# Mutating an antibody Fv against the SinR regulator

The binder covers a helical face of the HTH-type transcriptional regulator SinR from Eubacteriales, together with its C-terminal tail. The helices present tyrosines among polar and charged side chains, and the tail is densely charged.

Target sequence: MGNYTRYYNIIGENIAYYRKKKHLTQEGLALKANISRVHISHIEAKNVHKAPSLDILFRLCDILDIEPYQLFKEREDM

Starting Fv: VH: EVKLDETGGGLVQPGRPMKLSCVASGFEFRLHSMNWVRQSPEKGLEWVAQIDSFDFDHETYYSDSVKGRFTISRDDSKSSVYLQMNNLRAEDMGIYYCTSFYFGDHYWGQGTLVTVSA VL: DVVMTQTPLSLPVSLGDQASISCRSSQSLLNSLGDNRLHWYLQKPGQSPKLLIYKASNLASGVPDRFSGSGSGTDFTLKISRVEAEDLGVYFCSQSVKFPKTFGGGTKLEIK

This is the structural model for those sequences.
């Protein structure tokens, strides 16, 4: 089983980026997604060992008004 | 084959404006951040500005030396990036490169020379 | 700003020699994903820079394997195992971990 932590970190960073562009707090996003703030915090955290479900990711994409591929796109650190 | 073709450089008086253009081909332009980097004998290579891809909202970033004077923009339908330079100064002289720094695909154009002289 | 310091400024060599160029940064170049955002370029006379190595140690497409990069954090090295005539020019390091992106001052690789 491979180590996919890098990709989970990319997903988490992108969710945080698009959440902030929508002027949402983690709690605000969690409310819209009908999940706990702790769950959003875990998704956005570094070095996560377990992936969020695809259903959760797609739900977050809908709320953030983005396409799913945008969660996986690596970006410059700036 | 990837090409970045800068145009618009030349001689300009201090305080005057100039607009640089760069036309890209050979890669999926809309998915790449684009930059302007300049080179002079005095300062070497100096990053000037960046504009992100469409999926990062075309966000712009500027070096402190040009902030407020220069505007980077892009037109994805024309695969083009632009640098509007206002109130040019002697310190802005140099060769201006259009660049893309996306993963292992770092592309540079041939450069266009900007000379600022009274 | 992150300051990039290259040594030496000039590196005279004979063809076939090994060459080693150092780049040091004033701050760590490790990003949140664990990548060293340090890149190496070669600018040949009359040409624009071309990428040799990205993220400290990855060879760019089409770059011969006589080039290698190593280092982490603040201290990085580019090595050429056997210098060829086509390798002559100015080598630059750069960082892409923080704005403004910054470049080293260059190392000129030239024939003795």
């Amino acid at each position: 089983m491979g180590n996919y932590t890098r990709y989970y970190n990319i997903i988490g960073e992108n969710i945080a980026y698009y959440r902030k562009k929508k002027h949402l707090t983690q709690e605000g996003l969690a409310l819209k997604a009908n999940i706990s703030r702790v769950h959003i915090s875990h998704i956005e955290a570094k070095n996560v060992h377990k992936a969020p479900s695809l259903d959760i990711l797609f739900r977050l994409c809908d709320i953030l008004d983005i396409e799913p591929y945008q969660l996986f796109k690596e970006r410059e650190d700036m | 084959e990837v090409k970045l073709d800068e145009t618009g450089g030349g001689l300009v008086q201090p305080g005057r404006p100039m607009k640089l253009s760069c036309v890209a081909s050979g890669f999926e332009f809309r998915l790449h951040s684009m930059n302007w980097v300049r080179q002079s004998p005095e300062k070497g290579l100096e990053w000037v500005a960046q504009i992100d891809s469409f999926d990062f909202d075309h966000e712009t970033y500027y070096s402190d030396s040009v902030k407020g004077r220069f505007t980077i923009s892009r037109d994805d339908s024309k695969s083009s990036v632009y640098l509007q330079m206002n109130n040019l100064r002697a310190e802005d002289m140099g060769i201006y490169y259009c660049t893309s720094f996306y993963f292992g695909d770092h592309y540079w154009g041939q450069g266009t020379l900007v000379t600022v002289s009274a | 700003d992150v300051v990039m310091t290259q040594t030496p400024l000039s590196l005279p060599v004979s063809l076939g020699d090994q060459a080693s160029i150092s780049c040091r940064s004033s701050q760590s170049l490790l990003n949140s994903l664990g990548d060293n955002r340090l890149h190496w370029y070669l600018q040949k006379p009359g040409q624009s820079p071309k990428l040799l190595i990205y993220k400290a140690s990855n060879l760019a497409s089409g770059v011969p394997d006589r080039f290698s990069g190593s280092g982490s954090g603040t201290d990085f090295t580019l090595k050429i195992s056997r210098v060829e005539a086509e390798d002559l020019g100015v080598y630059f390091c750069s960082q892409s971990v923080k704005f403004p992106k910054t470049f080293g001052g260059g190392t000129k690789l030239e024939i003795k």

All structures and binding effects here come from computation, not from experiment. Each variant is made from, and compared with, the incumbent, meaning the best design so far. Binder residues are marked VH or VL and numbered sequentially along each chain, not by an antibody scheme. Unmarked residues belong to the target.

## 1. VH D55Y

Due to VH D55Y, the predicted interaction is undermined. In CDR-H2, VH Asp55 forms a salt bridge with Lys73, packs against Tyr69, Gln70 and Lys73, and hydrogen-bonds through its backbone to Tyr18 and Gln70. The variant has no reliable pose, perhaps because tyrosine removes the charge and crowds a snug site.

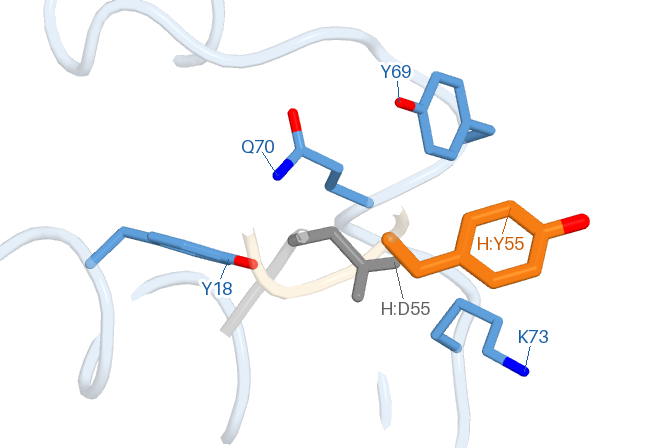
VH D55Y near Tyr18, Tyr69, Gln70 and Lys73, with the old side chain gray, the new one orange and target residues blue. These views use one predicted model apiece and draw its polar contacts as dashes; the text follows the consensus of the predictions, so the two can differ.

## 2. VL S96P

Were the binder to take on VL S96P, the expected result would be weaker binding. VL Ser96 in CDR-L3 hydrogen-bonds to Glu76. Proline has no hydroxyl and restricts the backbone, either of which might explain why the complex cannot be modelled with confidence.

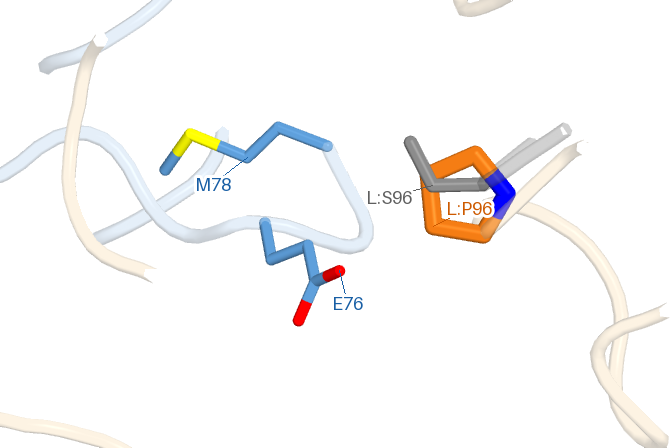
VL S96P beside Glu76 and Met78.

## 3. VH F56L

VH F56L is likely a wash. VH Phe56 in CDR-H2 lies against Tyr17, Tyr18, Lys73 and Arg75, while leucine reaches only Tyr17 and Arg75. The pose shifts, breaking the salt bridge from VL Arg37 to Glu76 but bringing VH Leu31 onto Tyr69 and VL Asn31 onto Met78, which may compensate. The incumbent stays.

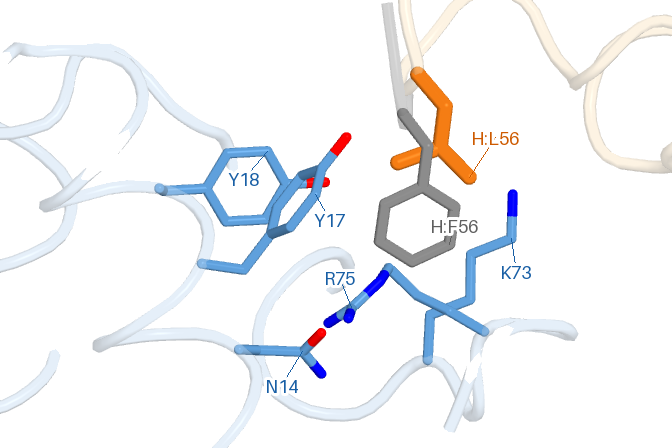
VH F56L among Asn14, Tyr17, Tyr18, Lys73 and Arg75.

## 4. VH L31S + VL L33I

With VH L31S + VL L33I, the modelled interaction is essentially undisturbed. VH Ser31 in CDR-H1 keeps leucine's hydrogen bond to Lys73, which needs only the backbone. In CDR-L1, VL Ile33 still packs on Ile10 and Glu74, trading Asn9 for Arg6. VH Ser33 gains hydrogen bonds to Glu76, while VH Ser53 lets go of Lys73 and VL Arg37 loses its Glu76 salt bridge.

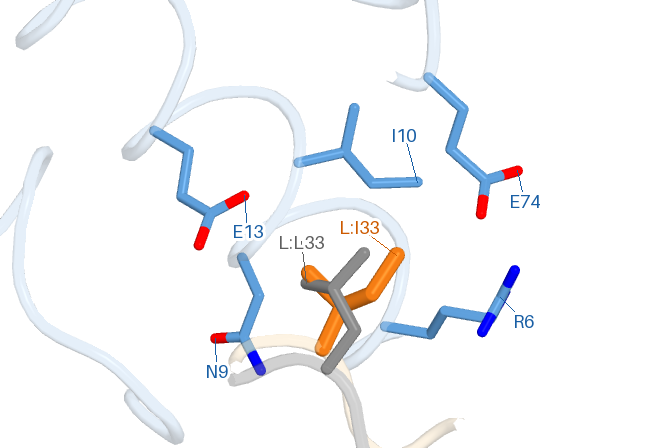
VL L33I with Arg6, Asn9, Ile10, Glu13 and Glu74.

## 5. VL D35A + VL R37K

Adopting VL D35A + VL R37K would bring a predicted loss of binding. In CDR-L1, VL Asp35 pairs with Arg6, and VL Arg37 bridges Glu74 and Glu76 while hydrogen-bonding to the Arg75 backbone. Alanine cannot form a salt bridge, and lysine lacks arginine's broad array of donors. No dependable pose emerges, and either mutation could be responsible.

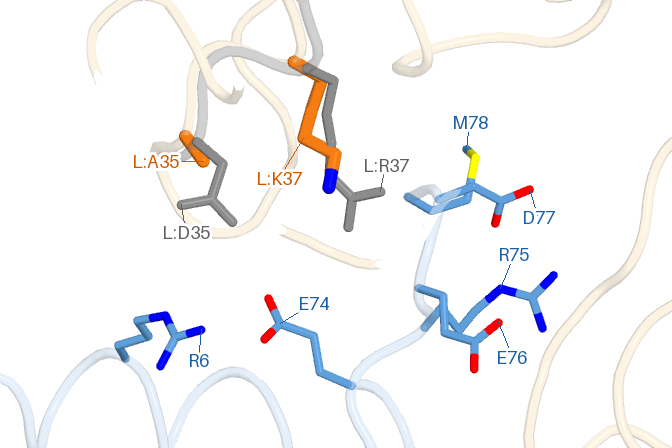
VL D35A + VL R37K near Arg6 and the tail from Glu74 to Met78.

## 6. VH S53M

VH S53M is likely a setback. VH Ser53 in CDR-H2 hydrogen-bonds to Lys73, and with methionine the binder's placement becomes uncertain. Variant 4 sheds that bond at no net cost, so methionine's bulk may be the greater problem.

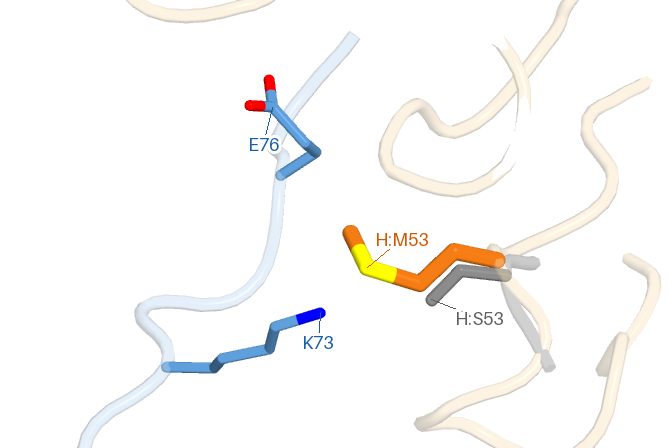
VH S53M beside Lys73 and Glu76.

## 7. VL S96T

VL S96T leaves the computed interaction about where it was. Threonine retains a hydroxyl but only grazes Glu76 and Asp77. Both serine's hydrogen bond and the VL Arg37 salt bridge to Glu76 disappear, suggesting that neither is essential.

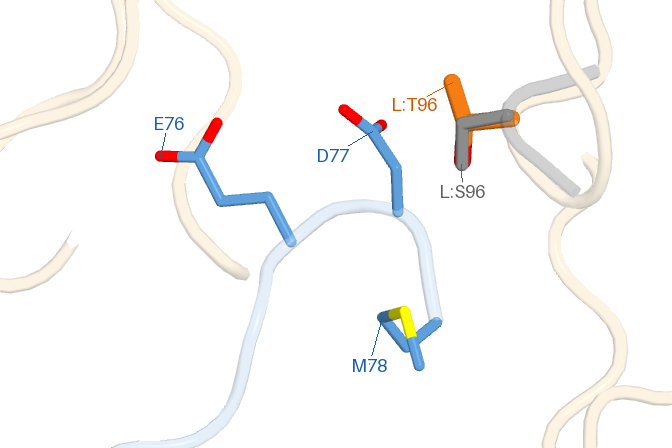
VL S96T beside Glu76, Asp77 and Met78.

## 8. VH L31D + VL K55V

Were the binder to take on VH L31D + VL K55V, predicted binding would hardly change. VH Asp31 loses the backbone bond to Lys73. In CDR-L2, valine removes both the VL Lys55 salt bridge to Glu74 and its like-charge encounter with Arg6, which may offset each other. VH Ser33 and VH Tyr102 pick up Glu76, while the VH Ser53 bond to Lys73 and the VL Arg37 bridge to Glu76 drop out.

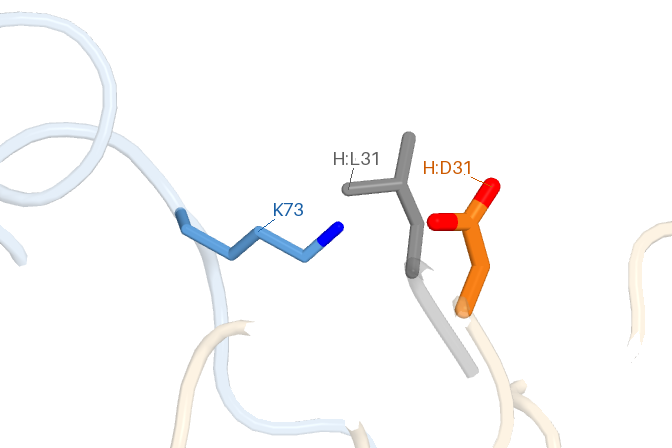
VH L31D next to Lys73.

## 9. VH L31V

VH L31V probably makes no real difference. Valine gives up the backbone bond to Lys73 and merely brushes Glu76. CDR-H2 loosens its hold on Tyr18 and Lys73, but VH Ser33 and VH Asn35 gain hydrogen bonds to Asp77. This position appears tolerant.

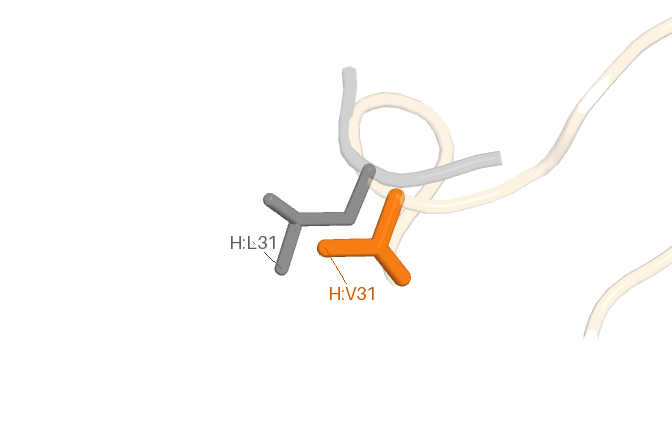
VH L31V, with the old binder laid onto the new pose and no target residue near enough to draw.

## 10. VH L31V + VH D55N

Due to VH L31V + VH D55N, the interaction is predicted to weaken. There is no trustworthy pose to inspect, but the valine is tolerated alone, which points to VH Asn55. Asparagine is close to aspartate in shape yet uncharged, so the salt bridge to Lys73 probably matters.

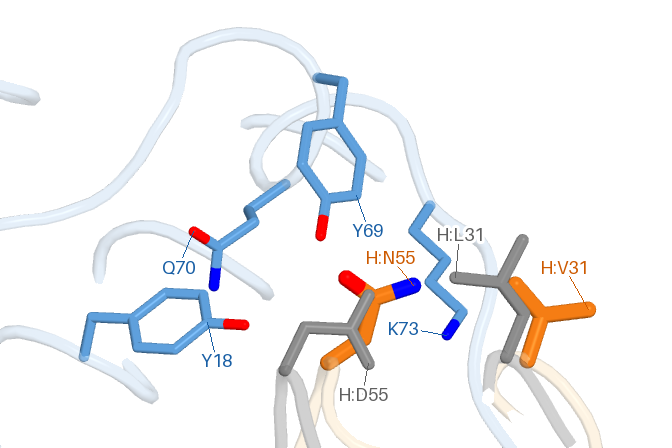
VH L31V + VH D55N laid onto the earlier design's pose, with Tyr18, Tyr69, Gln70 and Lys73.

## 11. VH D57F

Taking on VH D57F would give a large predicted improvement in binding. VH Asp57 in CDR-H2 scarcely reaches Tyr17 and Lys21, whereas phenylalanine packs against both and against Tyr18. Tyrosine rings and a lysine's aliphatic stem plausibly suit an aromatic partner better than a carboxylate. VH Leu31 also gains Tyr69, though VL Leu33 leaves Glu74 and VL Arg37 loses its Glu76 bridge. This variant becomes the incumbent.

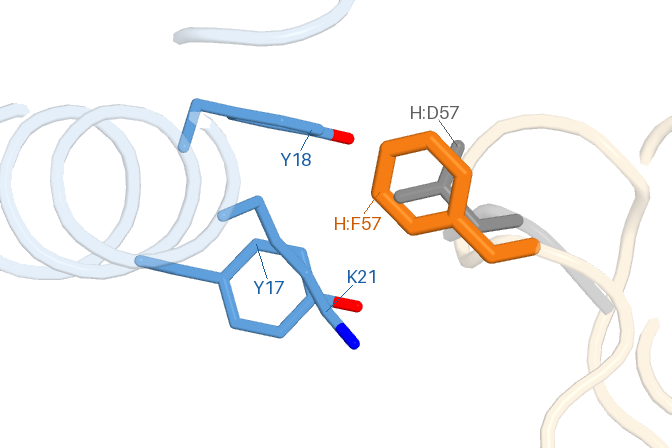
VH D57F with Tyr17, Tyr18 and Lys21.

## 12. VH S53D

VH S53D is likely neutral. Aspartate turns serine's hydrogen bond with Lys73 into a salt bridge, and VL Leu33 gains Arg6 and Glu74, but VH Leu31 loses Tyr69 and Lys73. Since VH Asp55 already pairs with that lysine, a second acid may add little. The serine stays.

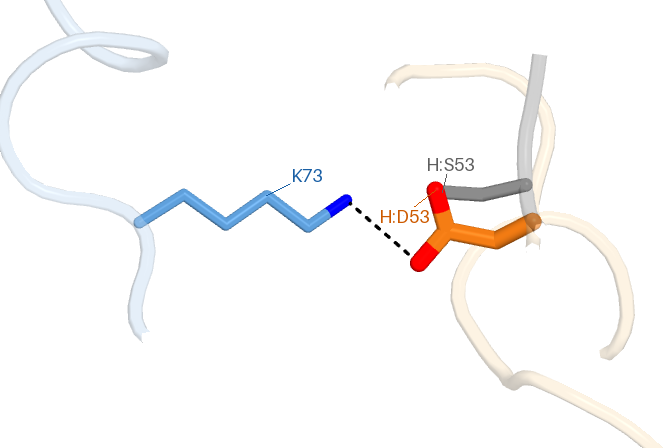
VH S53D next to Lys73.

## 13. VH F54K

With VH F54K, the modelled interaction suffers. VH Phe54 in CDR-H2 only skims Tyr69, and lysine finds no lasting partner, so the contacts do not explain the loss. The ring might support the loop's shape.

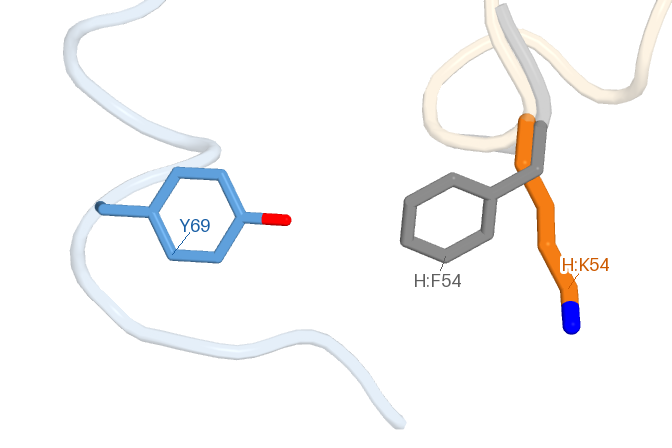
VH F54K near Tyr69.

## 14. VH F57L

Were the binder to take on VH F57L, a loss of binding would be expected. Leucine keeps Tyr18 and Lys21 but misses Tyr17. VH Leu31 also leaves Tyr69 and VH Ser53 releases Lys73, while CDR-H2 gains backbone bonds to Gln70 and Tyr17 and VL Ser32 meets Lys46. Hydrophobicity alone seems insufficient here, with the broader ring covering the patch better.

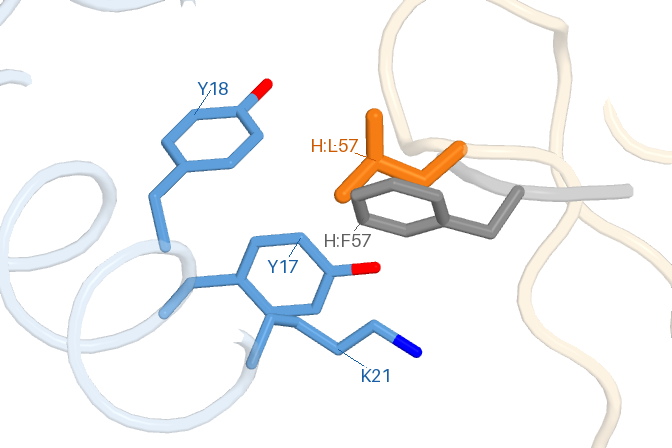
VH F57L with Tyr17, Tyr18 and Lys21.

## 15. VH H106R

VH H106R is likely an improvement. VH His106 in CDR-H3 makes no persistent target contact, while the longer, positively charged arginine forms a salt bridge with Asp77. That pairing, along with new packing of VL His39 on Met78, apparently outweighs losing the contacts of VH Phe103 with Glu74 and VL Arg37 with the Arg75 backbone. The mutation joins VH D57F in the incumbent.

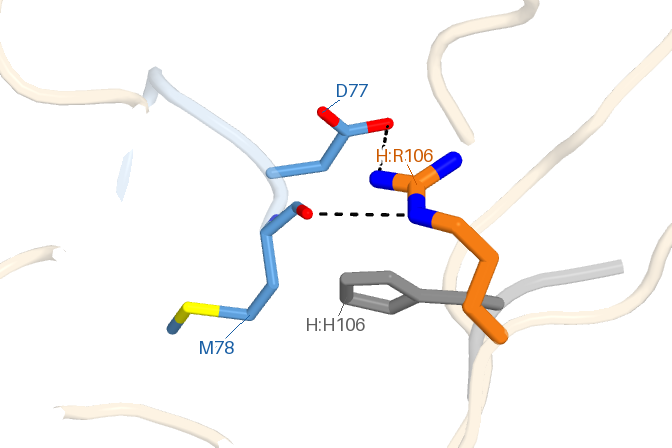
VH H106R beside Asp77 and Met78.

## 16. VL D35N + VL S96W

Due to VL D35N + VL S96W, the predicted interaction is severely undermined. Asparagine removes the charge that pairs VL Asp35 with Arg6, although it should also ease repulsion from Glu74. Tryptophan adds great bulk where VL Ser96 now lightly touches Asp77 and Met78. The model yields no credible pose, and the two effects cannot be separated.

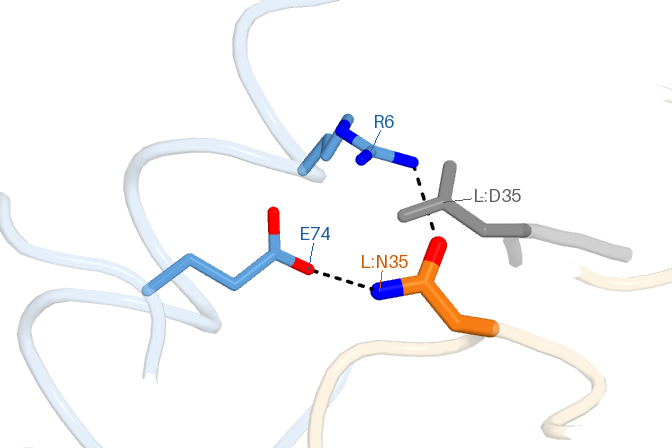
VL D35N near Arg6 and Glu74.

## 17. VL S96T

Adding VL S96T to the present incumbent would leave predicted binding about the same. Threonine now packs against Asp77 and Met78, which serine only brushes. There seems to be room for a methyl group but no reward for it, so serine remains.

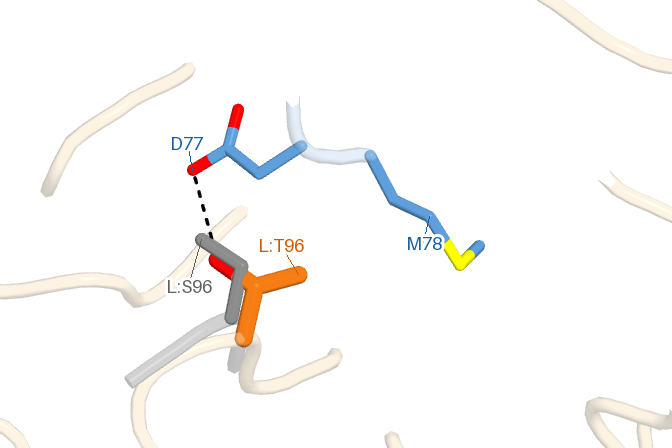
VL S96T beside Asp77 and Met78.

## 18. VH S33A + VH F101W

VH S33A + VH F101W is likely a gain. In CDR-H1, VH Ala33 packs on Asp77, which serine hardly reaches. In CDR-H3, VH Trp101 rests on Met78 as phenylalanine does, but offers a larger ring. VH Gln50 also gains Asp77, and VL Leu33 gains Arg6. A closer fit around the tail is a plausible cause, though neither mutation is tested alone. Both are carried forward.

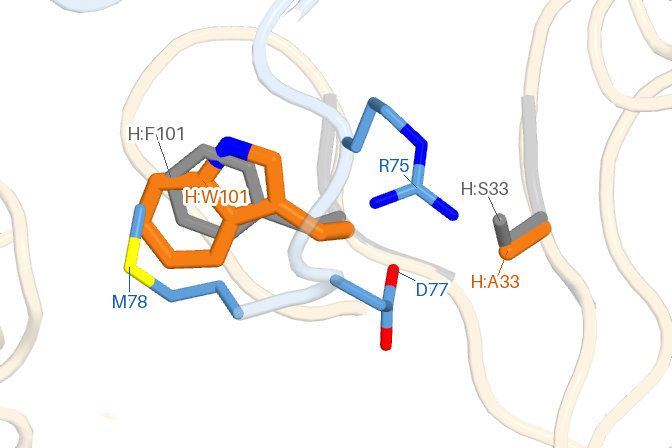
VH S33A + VH F101W with Arg75, Asp77 and Met78.

## The resulting design

The best design overall carries VH S33A + VH D57F + VH F101W + VH H106R. Its predicted binding is far better than the starting Fv's, and its interface is modelled with confidence.

Final Fv: VH: EVKLDETGGGLVQPGRPMKLSCVASGFEFRLHAMNWVRQSPEKGLEWVAQIDSFDFFHETYYSDSVKGRFTISRDDSKSSVYLQMNNLRAEDMGIYYCTSWYFGDRYWGQGTLVTVSA VL: DVVMTQTPLSLPVSLGDQASISCRSSQSLLNSLGDNRLHWYLQKPGQSPKLLIYKASNLASGVPDRFSGSGSGTDFTLKISRVEAEDLGVYFCSQSVKFPKTFGGGTKLEIK

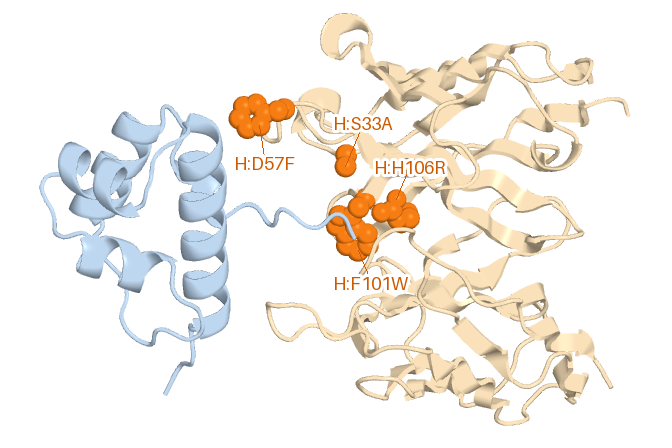
The whole final complex, with the target pale blue, the binder pale orange and side chains that differ from the start as orange spheres.

## What this target wants from a binder

On the helical face, the predictions favor an aromatic ring at VH 57, spanning Tyr17, Tyr18 and Lys21. Neighbouring VH 56 accepts phenylalanine or leucine. Lys73 calls for an aspartate at VH 55, with a small polar residue at VH 53.

At the tail, they favor positive charge and close packing. VH Arg106 and VL Lys101 pair with Asp77, and VL Arg37 with Glu74 and Glu76. Alanine at VH 33 against Asp77 and tryptophan at VH 101 against Met78 are favored as a pair. VL Asp35, facing Arg6, is prudent to keep along with VL Arg37, although both are only ever changed in double mutants.

The models argue against removing the charge at VH 55, methionine at VH 53, lysine at VH 54 and leucine at VH 57. VL 96 is safest as serine or threonine, with proline disfavored and tryptophan suspect. VH 31 accepts varied side chains, with no predicted gain from any of those tried.